Engineer: The target is a bacterial glutaredoxin domain-containing protein: MIRVYSKEDCAKCKNLKSILEGKGLDFEYIEDKKQLMIVASKARIMSAPVIEYQEKVYSMDDFLKVIA

The starting design is an antibody Fv: VH: EVQLVQSGAEVKKPGASVKVSCKASGYTFTSFILHWVRQAPGQGLEWIGGIRPYTGSTKYRQKFQGRVTMTADTSTSTVYMELSSLRSEDTAVYYCARQPSSAIDDDPDDRKGVWGQGTLVTVSS VL: DVQVTQSPSSLSASVGDRVTITCRSSQSILDEFGFNWLSWYLHKPGKAPQLLIYEASNRASGVPDRFSGSGSGTDFTLTISSLQPEDFATYYCMQDLGLLLTFGQGTKVEIK

Modelled complex:
């Protein structure tokens, strides 16, 4: 299960959501700043979104490589 | 309990290589960065590099670029640091370290800065 | 790359003194989430570094109230309100942006 951590007013998060919908992939979209900040702080990923997939944590750029 | 356990002390000759291990336990290994830091006798703390275990992505301090390689084995929750072409000035205690997440994280174990016990590497003829 | 410069490099103080150490980052380290990725460490020879302050102002578990951190962006301060005998050590500020850690050069706090 793909889990996308996002926040309000996040253009990159909305773009990723559109990409996943266009590819027909199942995902959970979590718009919750606190959950995002906790996941981001562990990984020191300094931007939104942060993606959890197969118990690994990705930046958007790295995740796009995984699903390419 | 969050722990980082390092391999034992090493004695090496100039020109050799050393590989130090750091086994993580008590937390989700792939969620955190791991770093390597050393302290030579009479010197300050010196960052060597960091690794994201989930991808193997690394960044090294420029002075170590070309001599250091860090790898991760997610099946054993272990990070390795290999330093080649050893010199006497590489004599130091080498630490692996995990930095704390954030004060907003409700899990007190995530908020810990965790350091391995240190590995003395001695380079002498 | 982000650089941090620590001041002073050493100081002499007596038990009970108020000690202030500063750390300046070459770039703002305040991120879009409001984090200042700046930590303070205490280090004694033969021991692993001890985390005192993380995220600029948060005292690590078990660290006495006399230690406090402040600052945001580029300028950060560690304050020891009343120096104790066990506080004579070397102190480091440290920035951790992504895969990069940057240590200041250290401040040695010596007994006067």
């Amino acid at each position: 299960m793909i889990r996308v951590y996002s926040k309000e007013d996040c253009a990159k998060c909305k773009n990723l959501k559109s990409i996943l919908e266009g590819k027909g992939l199942d995902f959970e979209y979590i718009e919750d700043k606190k959950q995002l900040m906790i996941v981001a702080s562990k990984a020191r990923i300094m931007s939104a979104p942060v993606i959890e997939y197969q118990e690994k944590v990705y930046s958007m750029d790295d995740f796009l490589k995984v699903i390419a | 309990e969050v722990q980082l356990v390092q391999s034992g002390a090493e004695v090496k000759k100039p020109g050799a290589s050393v590989k130090v291990s750091c086994k993580a336990s008590g937390y989700t290994f792939t969620s955190f960065i791991l770093h390597w830091v050393r302290q030579a006798p009479g010197q300050g703390l010196e960052w060597i590099g960091g690794i994201r275990p989930y991808t193997g992505s690394t960044k090294y301090r420029q002075k170590f670029q070309g001599r250091v390689t860090m790898t991760a084995d997610t099946s054993t929750s272990t990070v390795y640091m290999e330093l080649s072409s050893l010199r006497s000035e590489d004599t130091a205690v080498y630490y692996c370290a995990r930095q704390p997440s954030s004060a907003i994280d409700d899990d007190p174990d995530d908020r810990k800065g965790v350091w391995g016990q240190g590995t003395l590497v001695t380079v002498s003829s | 790359d982000v650089q941090v410069t620590q001041s002073p490099s050493s100081l002499s103080a007596s038990v009970g003194d108020r000690v202030t150490i500063t750390c300046r980052s070459s770039q703002s380290i305040l991120d879009e989430f409001g984090f200042n990725w700046l930590s303070w460490y205490l280090h004694k020879p033969g021991k692993a570094p001890q985390l005192l302050i993380y995220e600029a102002s948060n005292r690590a578990s078990g660290v006495p109230d006399r230690f406090s951190g402040s600052g945001s962006g580029t300028d950060f301060t560690l304050t020891i309100s009343s120096l104790q005998p066990e506080d004579f050590a070397t102190y480091y500020c440290m920035q951790d942006l992504g895969l990069l850690l940057t240590f200041g050069q250290g401040t040695k706090v010596e007994i006067k």

How does it sit?

Analyst: Every structure and outcome here is a computed prediction, with nothing measured experimentally. Numbering runs sequentially along each chain rather than following an antibody scheme.

The Fv covers a target helix, around K34 to A43, and the loop after it. Heavy-chain CDR3 lies along the helix, where its D106 and D110 form salt bridges with target K34 and K42. Light-chain F33, F35 and W37 gather around target M37 and M46, while light-chain D96 pairs with target R44. Heavy-chain Y54 reaches the target strand at K56 to Y58.

Engineer: Is heavy-chain I104L likely to hurt the interaction?

Analyst: No, predicted binding stays about the same. In CDR3, isoleucine touches target M37 and I38, whereas leucine keeps only M37. A similarly sized hydrophobic side chain seems adequate, but the start remains the running best.

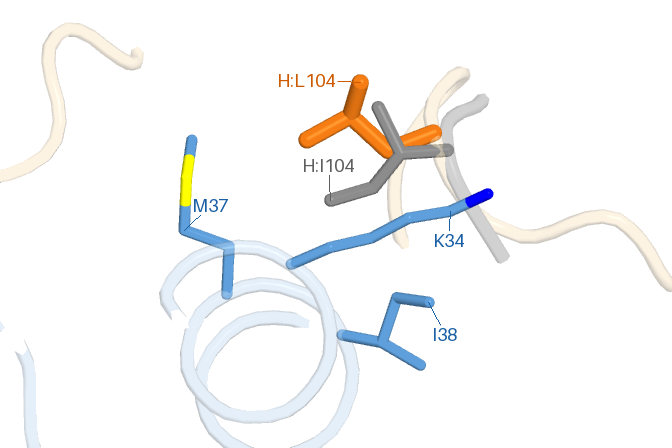
Heavy-chain I104L is shown with the old side chain gray, the new one orange, and target K34, M37 and I38 blue. Dashes in these pictures mark polar contacts in a single prediction; the text counts only contacts that most of the models share.

Engineer: Describe the change in predicted affinity from heavy-chain S101W.

Analyst: Predicted affinity falls. This CDR3 serine rests against target S41 and K42. Tryptophan keeps K42 and the backbone hydrogen bond to target R44 but loses S41, and heavy-chain F32 and D105 lose their helix contacts. The ring is probably too bulky this close to the helix.

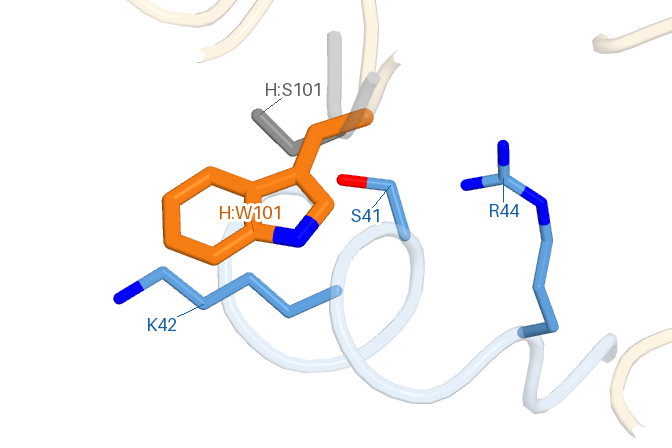
Heavy-chain S101W is shown beside target S41, K42 and R44.

Engineer: What does light-chain F35Y do to binding?

Analyst: Nothing notable; modelled binding holds steady. Either ring lies against target M37 from CDR1, so the added hydroxyl appears to matter little. The edit is not kept.

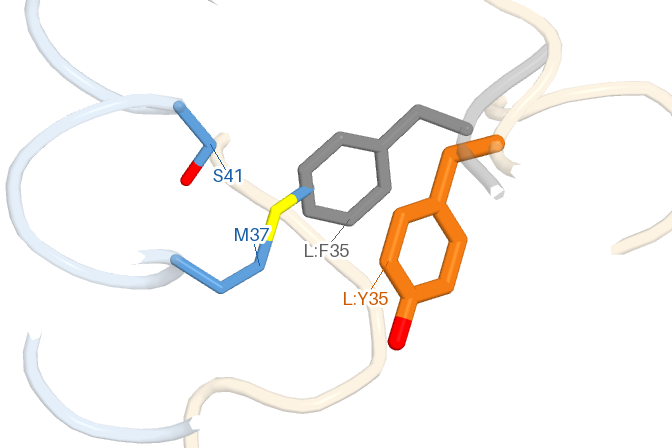
Light-chain F35Y is shown beside target M37 and S41.

Engineer: True or false: with heavy-chain S101A, the Fv binds less well than the running best.

Analyst: False; it is predicted to bind better. Alanine still sits against target S41 and K42. Its backbone hydrogen bond to target R44 goes, but neighbouring heavy-chain S102 gains one to target S41, and heavy-chain T55 and light-chain E32 also gain contacts. Given the tryptophan result, a small nonpolar side chain may fit the helix best. This becomes the running best.

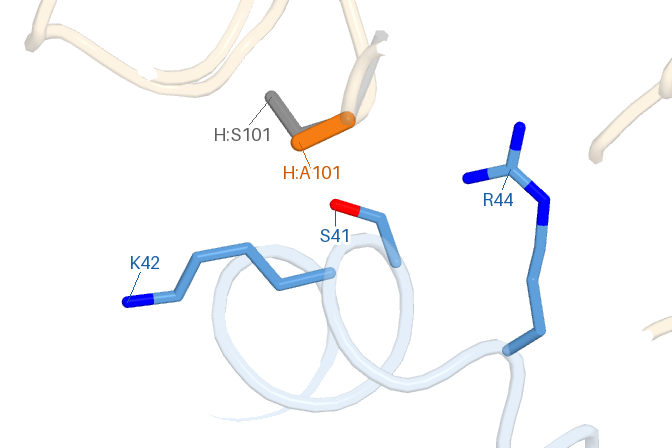
Heavy-chain S101A is shown beside target S41, K42 and R44.

Engineer: Relative to the running best, is light-chain F35Y+G98T tighter or looser?

Analyst: Much looser, by prediction. Tyrosine keeps target M37 but loses S41. In CDR3, glycine grazes target R44 and M46, and threonine only R44. Heavy-chain S31 and R52 lose hydrogen bonds to the backbone of target A43 and R44, respectively. The tyrosine is harmless in the starting design, which casts suspicion on threonine, but this trial cannot separate them.

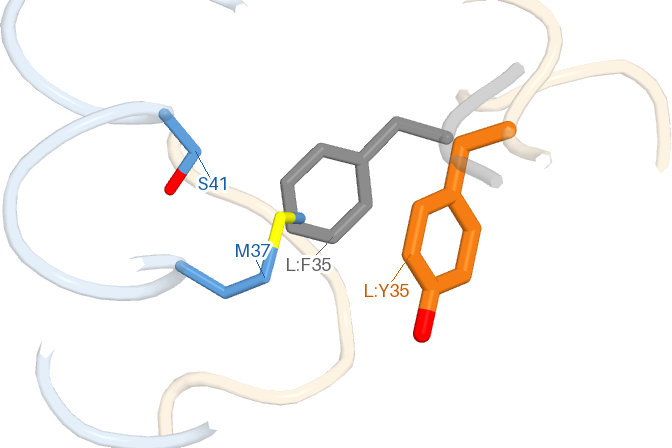
Light-chain F35Y is shown with target M37 and S41.

Engineer: I'm deciding whether to order heavy-chain A101S+S102P. Does it bind better or worse than the running best?

Analyst: Far worse; predicted binding drops sharply. The restored serine only brushes target K42, where alanine contacts both S41 and K42. Proline touches target S41 but loses the backbone hydrogen bond to it, plausibly because proline has no amide hydrogen. Both edits may contribute.

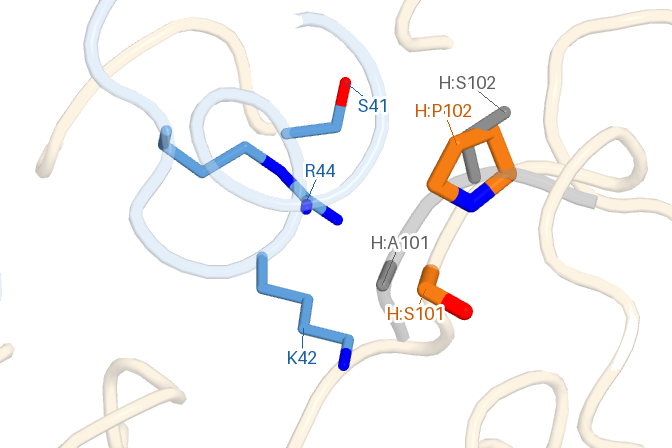
Heavy-chain A101S+S102P is shown beside target S41, K42 and R44.

Engineer: Is heavy-chain R52W likely to hurt the interaction?

Analyst: Yes, it is expected to hurt badly. This CDR2 arginine hydrogen-bonds to the backbone of target A43 and R44. Tryptophan instead leans on target A43 and V57, and heavy-chain S31 loses its backbone bond to A43. Nonpolar contact seems a poor substitute for donating hydrogen bonds here.

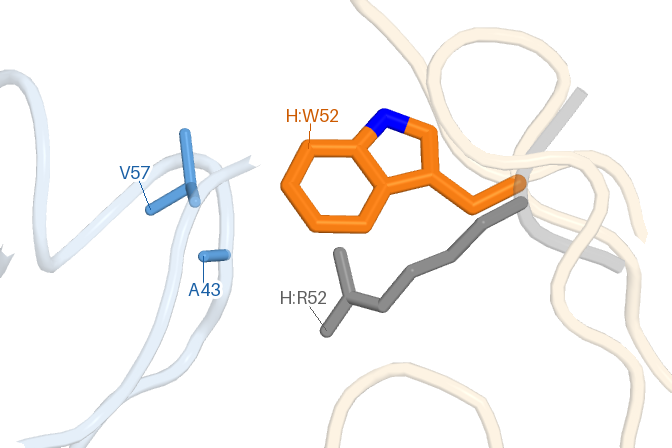
Heavy-chain R52W is shown near target A43 and V57, with the old binder laid onto the new pose.

Engineer: How does predicted affinity change with light-chain F33W+W37Y?

Analyst: Predicted affinity falls steeply. In the running best, light-chain F33 covers target L36, M37, A40 and M46 through A48, while light-chain W37 meets target S41 and R44. The variant cannot be placed reliably, so its contacts are unknown. Ring shape in CDR1 may matter, though neither edit can be blamed alone.

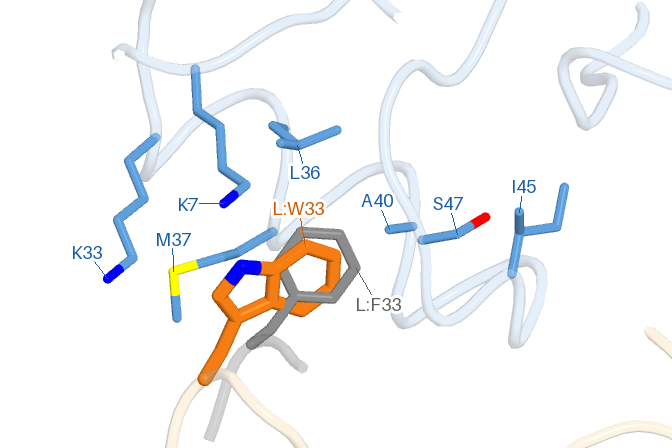
Light-chain F33W is shown with target K7, K33, L36, M37, A40, I45 and S47.

Engineer: What does light-chain G98R do to binding?

Analyst: It greatly weakens predicted binding. Glycine skims target R44 and M46, whereas arginine skims only R44. The same heavy-chain S31 and R52 hydrogen bonds vanish as in the threonine-containing variant. Added bulk may shift the fit, and positive charge beside target R44 could make matters worse.

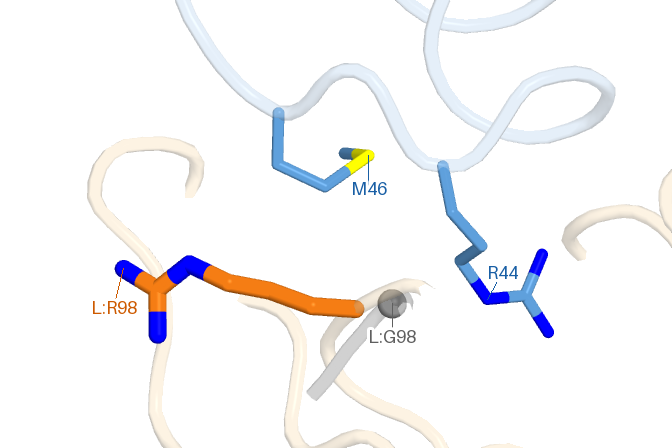
Light-chain G98R is shown beside target R44 and M46.

Engineer: True or false: with heavy-chain S102P alone, the Fv binds less well than the running best.

Analyst: True, it is modelled to bind far less well. Simple contact replaces the backbone hydrogen bond to target S41, while heavy-chain A101 and I104 lose target S41 and M37, respectively. Proline is therefore harmful even with the alanine present, probably through its missing amide hydrogen or its constraint on the loop.

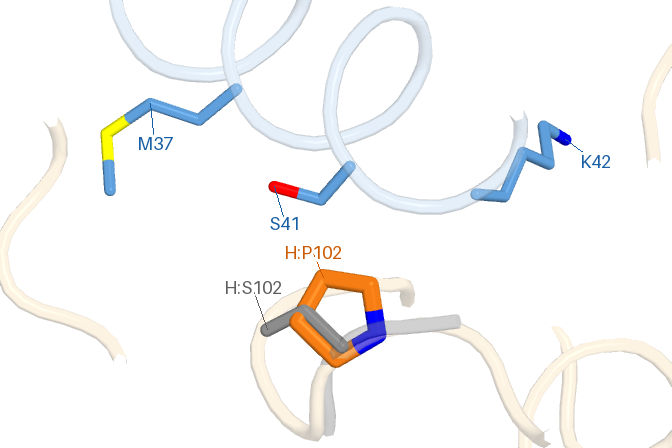
Heavy-chain S102P is shown beside target M37, S41 and K42.

Engineer: Is heavy-chain D105I tighter or looser than the running best?

Analyst: Neither; computed affinity is about equal. This CDR3 aspartate touches target I38, and isoleucine reaches K42 as well. Heavy-chain I33 and T55 lose contacts, perhaps offsetting that gain. Aspartate stays.

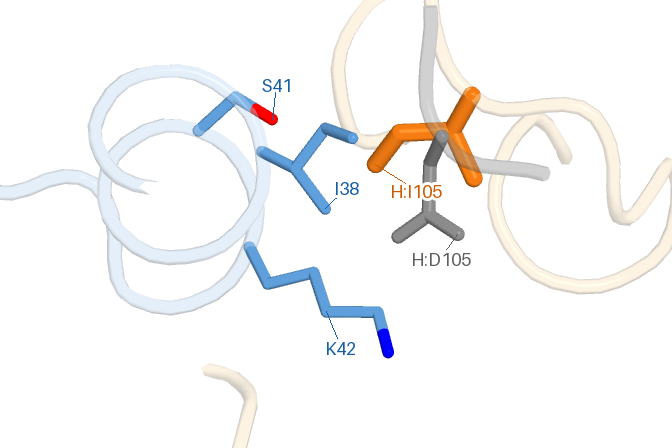
Heavy-chain D105I is shown beside target I38, S41 and K42.

Engineer: If I order heavy-chain I33V, should I expect better or worse binding?

Analyst: Neither; the prediction is about the same. Shortening this CDR1 side chain trades contact with target R44 for A43, apparently an even exchange. The running best is unchanged.

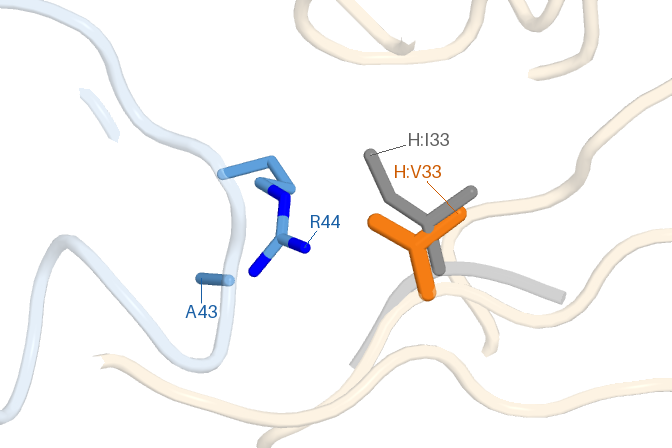
Heavy-chain I33V is shown beside target A43 and R44.

Engineer: Is light-chain G98Q likely to hurt the interaction?

Analyst: Yes, predicted binding suffers. Glutamine, like glycine, only grazes target R44 and M46, and nothing is lost elsewhere, so the contacts do not explain it. With the arginine and threonine results, it suggests that this loop prefers glycine's small size or backbone freedom.

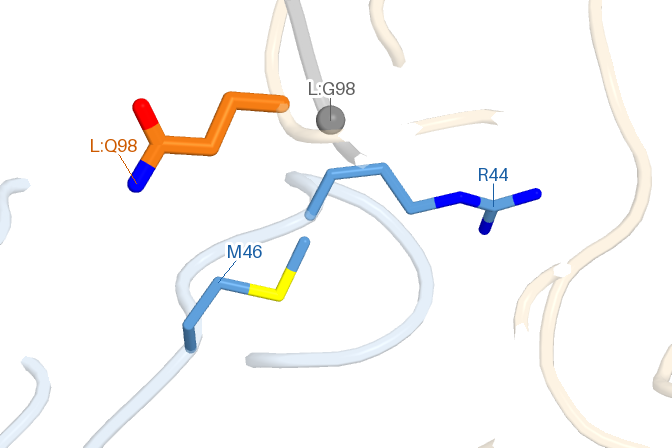
Light-chain G98Q is shown beside target R44 and M46.

Engineer: Describe the change in predicted affinity from light-chain L97M+L99I.

Analyst: Predicted affinity rises. In light-chain CDR3, L97 hardly reaches target M46, whereas methionine settles against it. Neither residue at light-chain 99 makes a steady target contact. Light-chain D96 gains a backbone hydrogen bond to target R44, although some heavy-chain packing is lost. Flexible methionine plausibly fits better, but an indirect effect of isoleucine is also possible. Both edits join the running best.

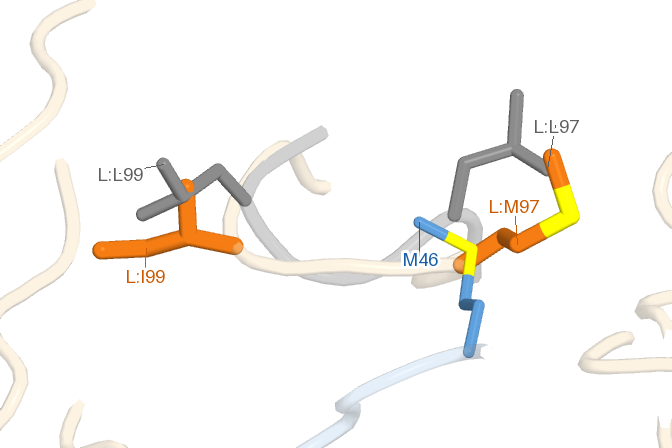
Light-chain L97M+L99I is shown with target M46.

Engineer: What does heavy-chain Y54N do to binding?

Analyst: It weakens modelled binding. In the running best, this CDR2 tyrosine rests only on target K56, and asparagine does too. The contacts leave the drop unexplained.

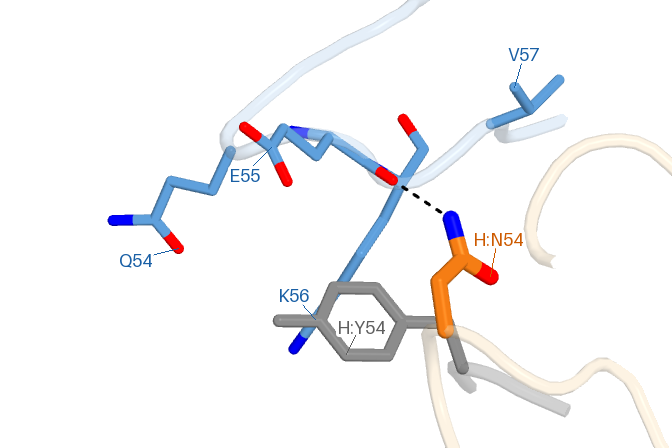
Heavy-chain Y54N is shown beside target Q54, E55, K56 and V57.

Engineer: True or false: heavy-chain Y54L + light-chain D96E binds less well than the running best.

Analyst: True, and by a large predicted margin. Leucine keeps target K56 and adds E55, while glutamate retains both the salt bridge and the backbone hydrogen bond with target R44. However, heavy-chain T30 loses its hydrogen bond to target E55, and heavy-chain T55 and A101 lose target Y58 and S41. Either the branched leucine or the longer acid could be displacing the Fv.

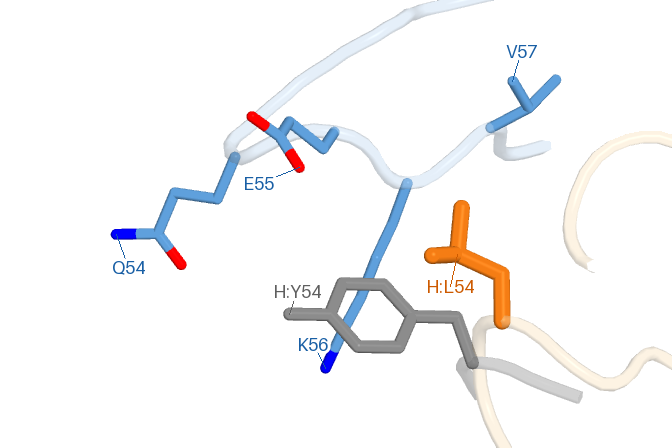
Heavy-chain Y54L is shown beside target Q54, E55, K56 and V57.

Engineer: Is heavy-chain F32Y + light-chain W37F tighter or looser than the running best?

Analyst: Far looser, as computed. Beforehand, heavy-chain F32 lies against target K42, and light-chain W37 against target S41 and R44. Afterwards there is no trustworthy bound arrangement. Both trials replacing this tryptophan end that way, suggesting its broad ring matters, but each includes another edit.

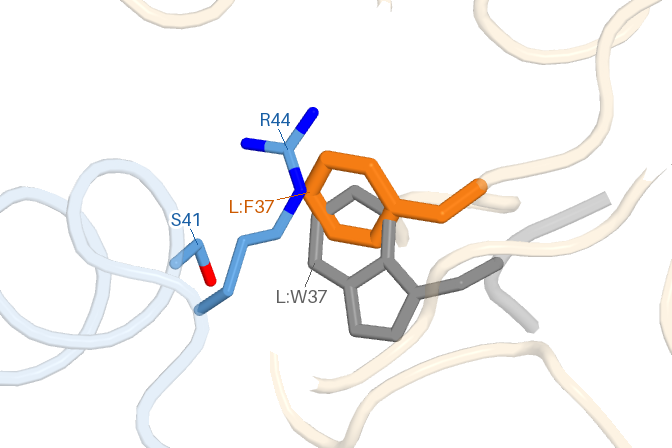
Light-chain W37F is shown with target S41 and R44.

Engineer: I'm considering ordering heavy-chain Y54G. Is it better or worse than the running best?

Analyst: Better; predicted binding improves, and the edit is kept. Glycine gives up most of tyrosine's contact with target K56, while light-chain W37 gains target M46. Since asparagine hurts, merely shrinking the side chain is insufficient. Removing it entirely, or freeing the backbone, may let the Fv settle better.

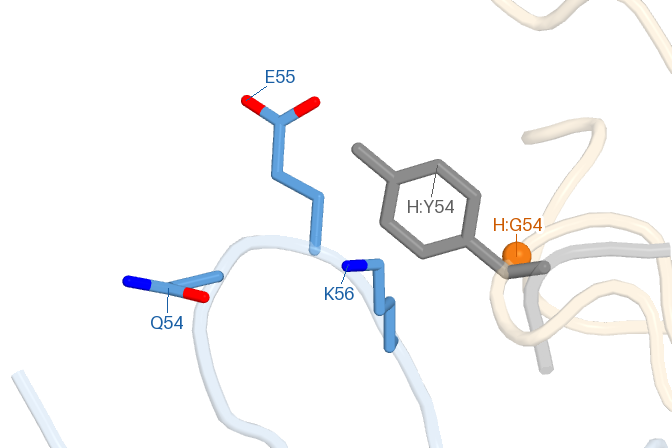
Heavy-chain Y54G is shown beside target Q54, E55 and K56.

Engineer: Which design is best overall?

Analyst: The one carrying heavy-chain Y54G+S101A and light-chain L97M+L99I. It is predicted to bind far better than the start, with a confidently modelled interface. Its sequence is: VH: EVQLVQSGAEVKKPGASVKVSCKASGYTFTSFILHWVRQAPGQGLEWIGGIRPGTGSTKYRQKFQGRVTMTADTSTSTVYMELSSLRSEDTAVYYCARQPASAIDDDPDDRKGVWGQGTLVTVSS VL: DVQVTQSPSSLSASVGDRVTITCRSSQSILDEFGFNWLSWYLHKPGKAPQLLIYEASNRASGVPDRFSGSGSGTDFTLTISSLQPEDFATYYCMQDMGILLTFGQGTKVEIK

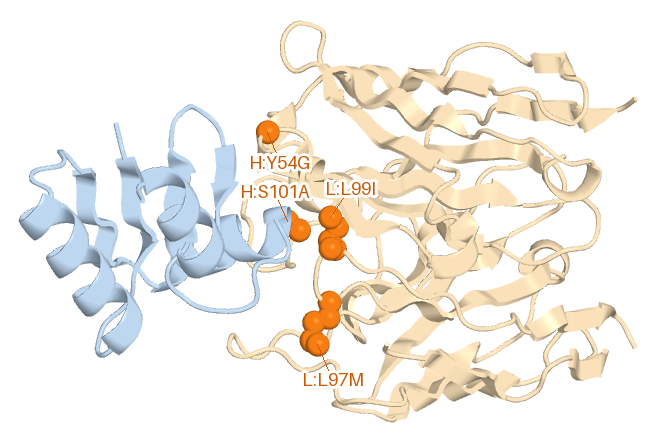
The final complex is shown with the target pale blue, the binder pale orange, and side chains that differ from the start as orange spheres.

Engineer: What does this target want from a binder?

Analyst: The predictions favor a close fit along the target helix and the following loop. Heavy-chain S31 and R52 hydrogen-bond to the backbone of target A43, small heavy-chain A101 sits against the helix, and the backbone of heavy-chain S102 bonds to target S41. Aromatic light-chain F33, F35 and W37, with light-chain M97 and aliphatic heavy-chain I104, cover the patch around target M37 and M46. Acids at heavy-chain 106 and 110 and light-chain 96 meet target K34, K42 and R44, though no trial isolates their value.

The predictions also favor glycine at heavy-chain 54 and light-chain 98, and tolerate the substitutions tried alone at heavy-chain 33, 104 and 105 and light-chain 35. They argue against tryptophan at heavy-chain 52 or 101 and proline at heavy-chain 102. Less certainly, because the edits come paired, they discourage changing the rings at heavy-chain 32 and light-chain 33 and 37, or lengthening light-chain D96.